Reshaping a nanobody against an NFACT RNA-binding domain

An arginine projects from a loop of the target, a eukaryotic NFACT RNA-binding domain-containing protein, offering both a charged tip and a long stem to lie against. The rest of the site includes a neighbouring strand and an acidic helical stretch. None of these binders has been made or assayed, so all structures and binding effects are predictions.

Target sequence: MVFYFKARPEDGDYTIFMGIDKHENEELIKYGFPEDIWFHVDKMSSAHVYLRLPKGRTIEDIPEGVLEDCAQLVKANSIQGNKVNDVDVVYTPWQNLKKTASMDVGQVGFHNPRMVRTVKVEKRINDIINQLNRTKVERQPDLKGAFIILVLKLCPPPPLCFPSLLTFSLTSF

Starting nanobody: QVQLVESGGGLVQPGRSLRLSCAASGYKVGRGYSAWYRQAPGKQRELVASIDYRGDLEYADSVKGRFTISRDNGKNTVYLQMNSLKPEDTAVYYCNVDDDTYWGQGTQVTVSS

A model of the two together, with the target as the first chain:
């Protein structure tokens, strides 16, 4: 299960989502989209928050208010980060996240550290958190549908497709 | 759209100082990777100095102790303070942000008597 939020409406229709726990976070790391931007409090245990950009938009195109909403949300949902002021929140495209077999659950690295960005959150802003929480819904993400849709588009009709890819659960995504 | 404008290059005598500036627009220099590279004629472009997303600094061995990279987030500008300049520092200096994504036009630094 994943929590979904809407960023401030004055800056556009942006969806934010967050894993419920470290195990859900593992699924979101594995099955992201190219337009997803990952947010995390630096140097400490933290929630994993994602912003879904419209296709064709990049990390440069994030409105400042939406960036603030994401940074505030990840701080507020970090046990240690919520207790202290002046935390750094890092963000980078989902594709830049590196997960190796030797890493612990919830641990990530970066393929290219030079593509990572930082924004400082001086303090929690309750009005922002309350507005985000009013939009909060819990639902099952369609993680496998995105992968299956890509594979089906690239794979010609049998026999050229591997049968094991056709055993993926198709979803209504 | 991202633009980087370098300034502060010129001709100077050995042992003197220069400060290069890279004014950015469309990119917040305080949020990400910033670097200075240089390229002498007939040589490969090399990293001179960088600031990463955590604010950690890196310098080429040939410039350690003489050059300082910094940034002013209010002016959205990256600087390279170059002290004790040597003829070997003669090159075109380039500003780079976001790991090879955005480059300035370059500014010439010439160190000679």
């Amino acid at each position: 299960m994943v929590f979904y939020f809407k960023a401030r409406p004055e800056d556009g229709d942006y969806t934010i989502f967050m894993g419920i726990d470290k195990h859900e976070n593992e699924e979101l790391i594995k099955y992201g989209f190219p337009e997803d931007i990952w947010f995390h409090v630096d140097k400490m245990s933290s929630a994993h928050v994602y912003l879904r950009l419209p296709k064709g938009r990049t990390i440069e195109d994030i409105p400042e208010g939406v960036l603030e909403d994401c940074a505030q949300l990840v701080k507020a949902n970090s046990i240690q980060g919520n207790k202290v002021n002046d935390v750094d929140v890092v963000y980078t495209p989902w594709q830049n996240l590196k997960k190796t077999a030797s890493m612990d659950v919830g641990q990530v690295g970066f393929h290219n550290p030079r593509m990572v960005r930082t924004v400082k959150v001086e303090k929690r802003i309750n009005d922002i958190i309350n507005q985000l929480n009013r939009t909060k819904v819990e639902r099952q993400p369609d993680l496998k549908g995105a992968f299956i849709i890509l594979v089906l588009k690239l794979c010609p009709p049998p026999p050229l497709c591997f049968p094991s890819l056709l055993t993926f659960s198709l979803t209504s995504f | 759209q991202v633009q980087l404008v370098e300034s502060g290059g010129g001709l100077v005598q050995p042992g003197r100082s220069l400060r290069l500036s890279c004014a950015a627009s469309g990119y917040k220099v305080g949020r990400g990777y910033s670097a200075w590279y240089r390229q002498a004629p007939g040589k490969q472009r090399e990293l001179v100095a960088s600031i990463d997303y955590r604010g950690d600094l890196e310098y080429a061995d040939s410039v350690k102790g003489r050059f300082t990279i910094s940034r002013d987030n209010g002016k959205n500008t990256v600087y390279l303070q170059m002290n004790s300049l040597k003829p070997e520092d003669t090159a075109v200096y380039y500003c780079n942000v976001d790991d090879d994504t955005y480059w300035g036009q370059g500014t010439q630094v010439t160190v000679s008597s």

Numbering is sequential along each chain and follows no antibody scheme. The starting nanobody is the first working design. Each variant is built on the working design, compared with it, and replaces it only if predicted to bind better.

After p.Arg31Asn/p.Tyr33Leu, both in CDR1, predicted affinity is far lower. Binder Arg31 forms a salt bridge with target Glu64 and pairs its backbone with that of target Thr118, while binder Tyr33 lies against the target's loop arginine, Arg114. The variant has no reliable placement, and the two changes cannot be judged separately.

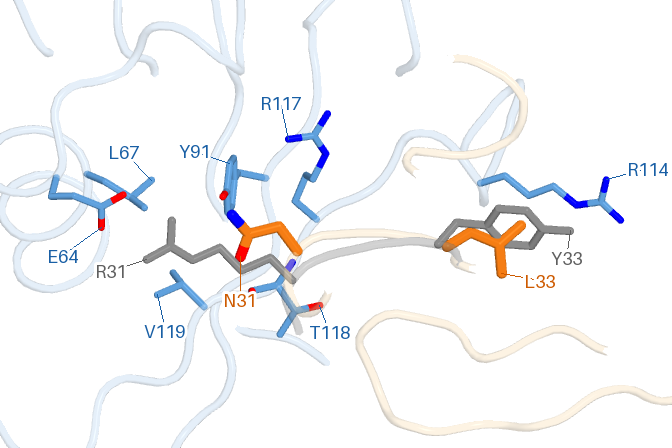
p.Arg31Asn/p.Tyr33Leu laid onto the earlier pose, with old side chains gray, new ones orange, and target residues including Glu64, Arg114 and Thr118 blue. Here and below, any dashes link polar atoms that lie close in one sampled model; some don't hold up in repeat predictions, and the text doesn't count them.

Applied to the working design, p.Arg31Tyr strongly disfavors modelled binding. No convincing pose emerges. Tyrosine may be too bulky beside target Thr118, or the cost may lie in leaving target Glu64 without a positive partner.

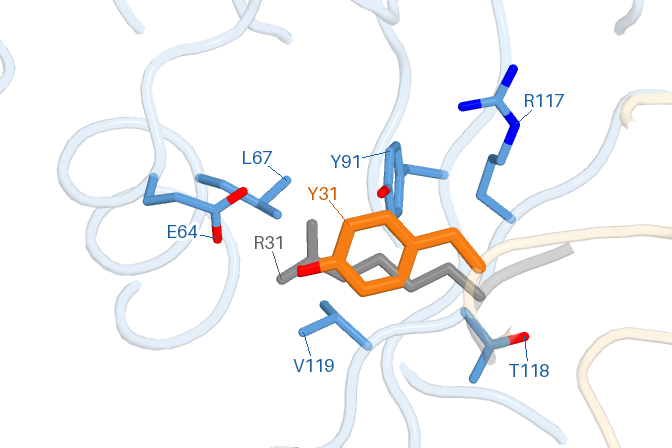
p.Arg31Tyr on the earlier pose, near target Glu64, Tyr91 and Thr118.

Summed up briefly, the prediction for p.Arg31Leu/p.Gly32Thr is much worse. Leucine cannot keep the salt bridge, and threonine adds a branched side chain where binder Gly32 only grazes target Val116 and Arg117. Either could explain why the binder no longer docks convincingly.

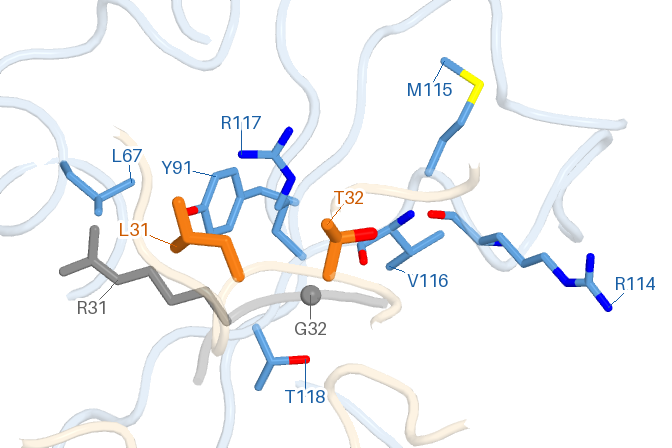
p.Arg31Leu/p.Gly32Thr on the earlier pose, near target Val116, Arg117 and Thr118.

In variant p.Gly30Ala, predicted binding is diminished. This CDR1 position only brushes target Thr118 before and after, so contacts do not explain the loss. The loop may need a backbone shape that glycine adopts more easily.

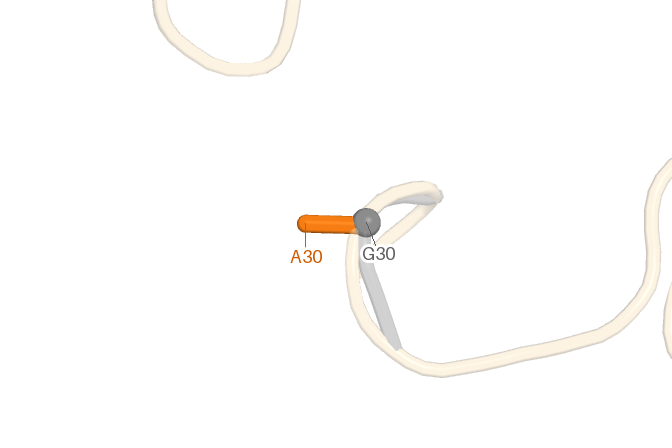
p.Gly30Ala, with no target residue near enough to draw.

After p.Gly32Ala/p.Tyr53Asp, computed affinity is much lower. In CDR2, Tyr53 rests on target Val90, Pro113 and Val116 and makes a backbone hydrogen bond with target Thr118. A small charged aspartate probably suits that nonpolar patch poorly, although the alanine may also contribute to the loss of a dependable pose.

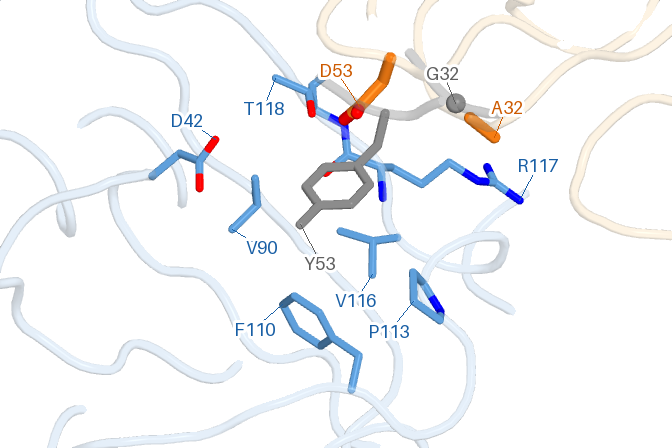
p.Gly32Ala/p.Tyr53Asp on the earlier pose, near target Val90, Pro113 and Val116.

Introduced into the working design, p.Arg54Asn is predicted to disfavor binding heavily. Arg54 in CDR2 pairs with target Asp42, despite the like charge of target Lys43 alongside; the shorter asparagine hardly reaches either. Binder Tyr53 also loses target Pro113 and Thr118 while gaining Arg117. New bonds from binder Tyr33 and Glu58 to target Arg114 apparently fail to compensate.

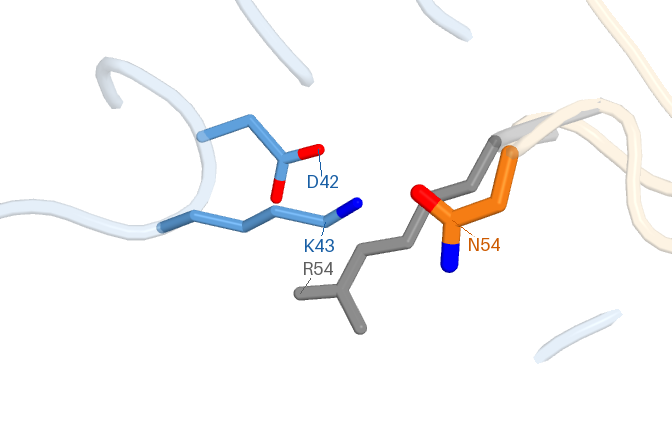
p.Arg54Asn beside target Asp42 and Lys43.

The computed verdict on p.Tyr33Arg/p.Asp98Leu is far worse. One change puts a positive charge where tyrosine meets target Arg114, and the other removes a CDR3 salt bridge to target Arg117. Both plausibly suit this basic stretch poorly, but there is no trustworthy pose to check.

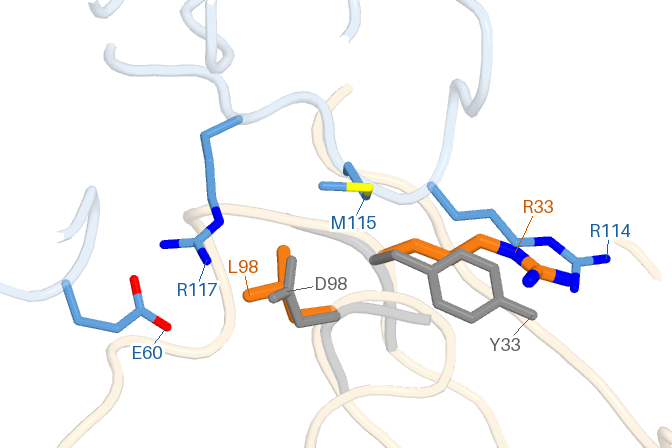
p.Tyr33Arg/p.Asp98Leu on the earlier pose, near target Glu60, Arg114 and Arg117.

With p.Arg31Leu/p.Asp99Trp, expected binding is greatly diminished. Asp99 in CDR3 hydrogen-bonds to target Asn112 and pairs with the charge of target Arg114. Hydrophobic side chains now replace salt-bridging ones in both CDR1 and CDR3, and the binder's placement becomes uncertain, with neither change isolated as the cause.

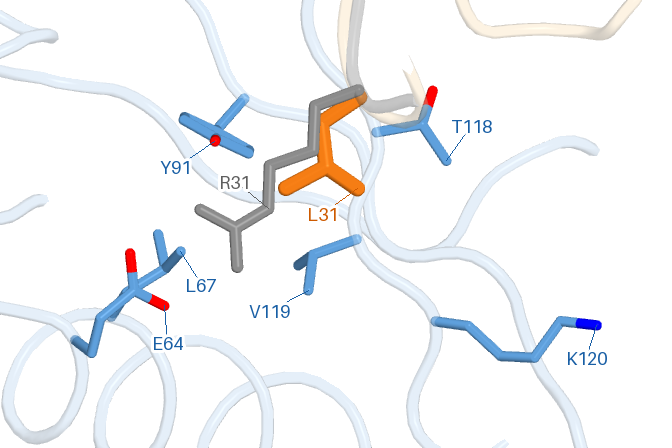
p.Arg31Leu on the earlier pose, near target Glu64, Tyr91 and Thr118.

After p.Gly26Arg, predicted affinity is higher. The glycine in CDR1 has no lasting contact with the target, whereas arginine reaches target Asp61 to form a salt bridge. The gain likely comes from engaging the acidic stretch at a position with no contact to give up. Arg26 joins the working design.

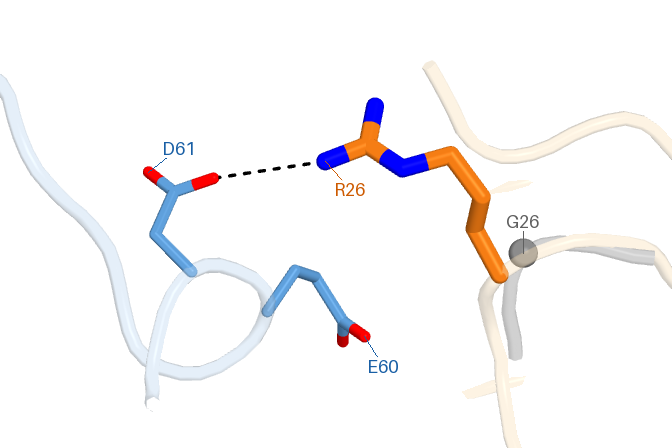
p.Gly26Arg beside target Glu60 and Asp61.

Applied to this new working design, p.Tyr53Lys sharply disfavors predicted binding. A flexible, charged chain replaces the ring covering target Val90, Pro113 and Val116, and no settled pose remains. Burying a charge against those residues is probably costly.

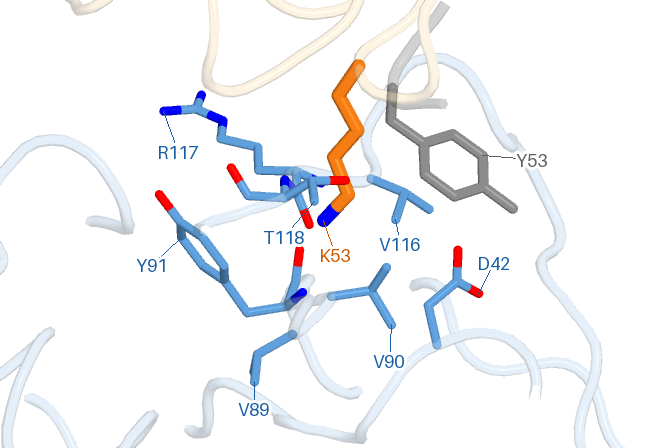
p.Tyr53Lys on the earlier pose, near target Val90, Val116 and Thr118.

In short, p.Tyr53Leu is predicted to be much worse. Leucine is nonpolar, yet it too yields no reliable pose. Hydrophobicity alone therefore seems insufficient, and the patch may need tyrosine's broad ring, its reach or its hydroxyl.

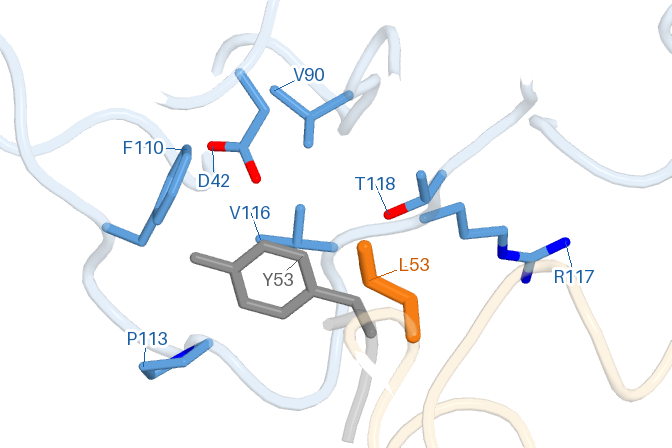
p.Tyr53Leu on the earlier pose, near target Val90, Pro113 and Val116.

In variant p.Lys28Arg/p.Arg31His, modelled binding is enhanced. Lys28 in CDR1 only skims target Glu64, but Arg28 forms a salt bridge with it, hydrogen-bonds to the backbone of target Ile62 and leans on target Leu67. Binder His31 keeps the backbone pairing and packing with target Thr118, adding a hydrogen bond to target Tyr91 and contact with target Val119. Binder Tyr53 also gains contact with target Arg117.

The changes appear to divide the work: position 28 takes over the acidic partner, freeing position 31 for a compact polar ring. Neither is tried alone, so the credit belongs to the pair, and both are carried forward.

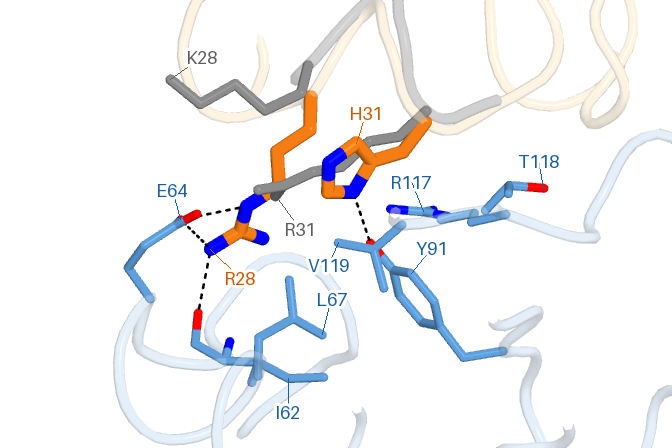
p.Lys28Arg/p.Arg31His among target Ile62, Glu64, Leu67, Tyr91 and Thr118.

After p.Asp98Asn/p.Asp99Gly, computed affinity is higher. Binder Asn98 trades the salt bridge with target Arg117 for a hydrogen bond, touches target Met115, and no longer holds a negative charge near target Glu60. Binder Gly99 gives up aspartate's contacts with target Asn112 and Arg114 but bonds backbone to backbone with Arg114, which also gains a hydrogen bond from the binder's framework Tyr37. A closer backbone fit may outweigh the lost salt bridges. Both changes enter the working design.

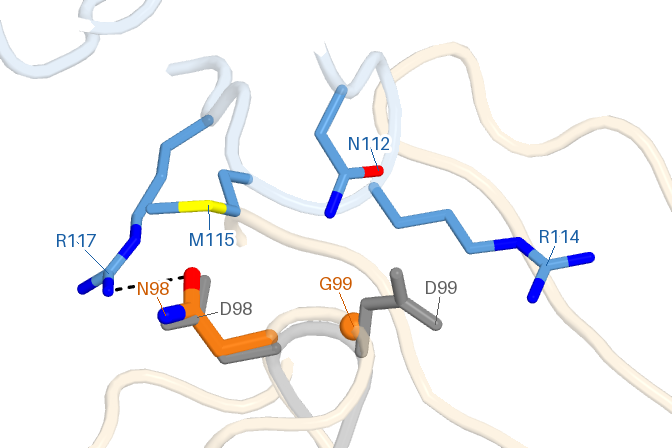
p.Asp98Asn/p.Asp99Gly beside target Asn112, Arg114, Met115 and Arg117.

Made in the working design, p.Tyr33Met strongly disfavors expected binding. Tyrosine lies against target Arg114, whereas methionine finds no stable partner. The binder shifts, and its Tyr53 loses contact with target Arg117. A flat aromatic face suits arginine and probably helps hold the binder's orientation.

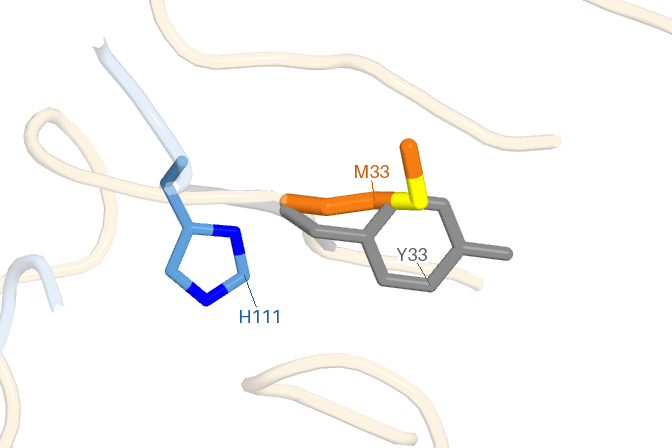
p.Tyr33Met near target His111, with the old binder laid onto the new pose.

Put briefly, the prediction for p.Arg28Lys/p.Tyr53Met is far worse. The variant removes both the arginine that engages target Ile62, Glu64 and Leu67 and the ring on the nonpolar patch, and it cannot be placed with confidence. This matches the other replacements of binder Tyr53, though the lysine may share the blame.

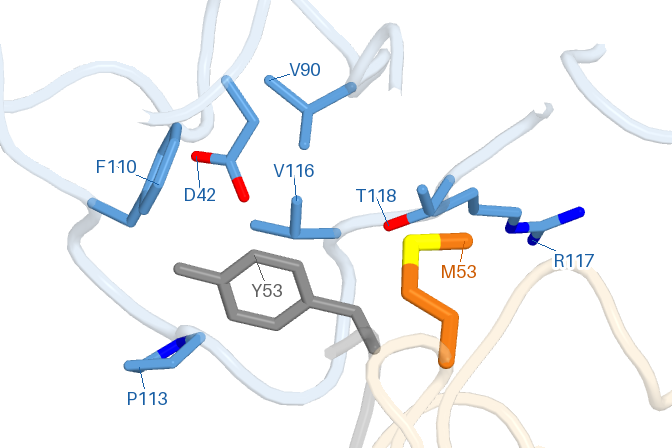
p.Tyr53Met on the earlier pose, near target Val90, Pro113 and Val116.

With p.Asn98Asp, predicted binding is roughly preserved. Aspartate keeps the contact with target Met115 and restores the salt bridge to target Arg117, but also the like charge near target Glu60, and these effects may cancel. This suggests that binder Gly99 supplies most of the earlier CDR3 gain. The working design keeps Asn98.

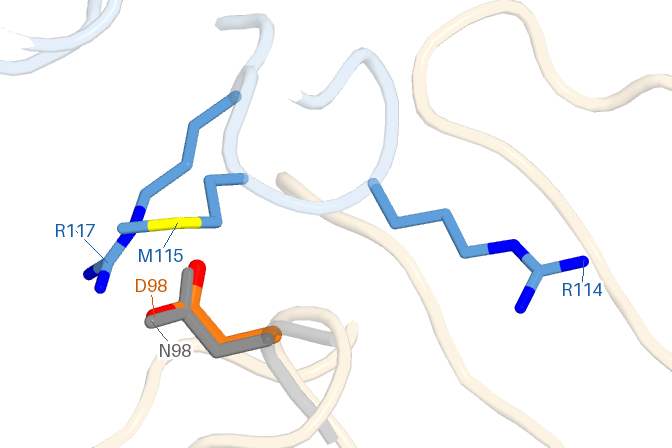
p.Asn98Asp beside target Arg114, Met115 and Arg117.

The best design overall carries p.Gly26Arg/p.Lys28Arg/p.Arg31His/p.Asp98Asn/p.Asp99Gly. It is predicted to bind far better than the starting nanobody, and its interface is modelled with confidence.

Final sequence: QVQLVESGGGLVQPGRSLRLSCAASRYRVGHGYSAWYRQAPGKQRELVASIDYRGDLEYADSVKGRFTISRDNGKNTVYLQMNSLKPEDTAVYYCNVNGDTYWGQGTQVTVSS

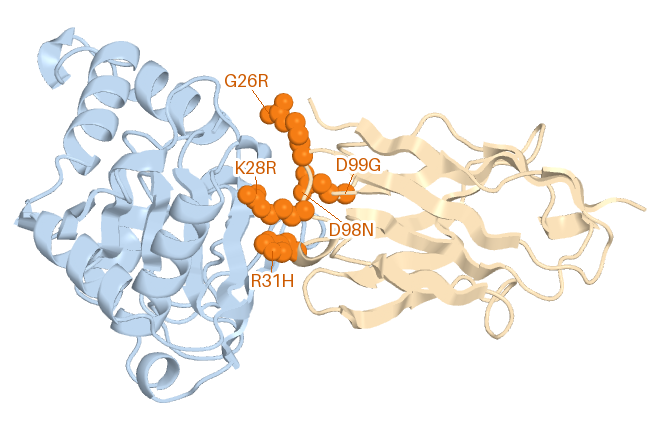
The whole final complex, with the target pale blue, the binder pale orange and side chains that differ from the start as orange spheres.

The predictions favor a binder that keeps Tyr53 on the target's Val90, Pro113 and Val116, and Tyr33 against target Arg114. They favor long, positive side chains facing the target's acidic residues: binder Arg26 at Asp61, Arg28 at Glu64 and Arg54 at Asp42. With Arg28 present, histidine suits binder position 31, where it meets target Tyr91 and keeps the backbone paired with target Thr118. In CDR3, glycine at 99 allows a backbone bond to target Arg114, while 98 accepts asparagine or aspartate.

They argue against replacing either of those tyrosines with a nonaromatic side chain, shortening binder Arg54, enlarging binder Gly30, or putting tyrosine at 31. Leucine or asparagine at 31 and larger residues at 32 are also suspect, although they appear only alongside other changes.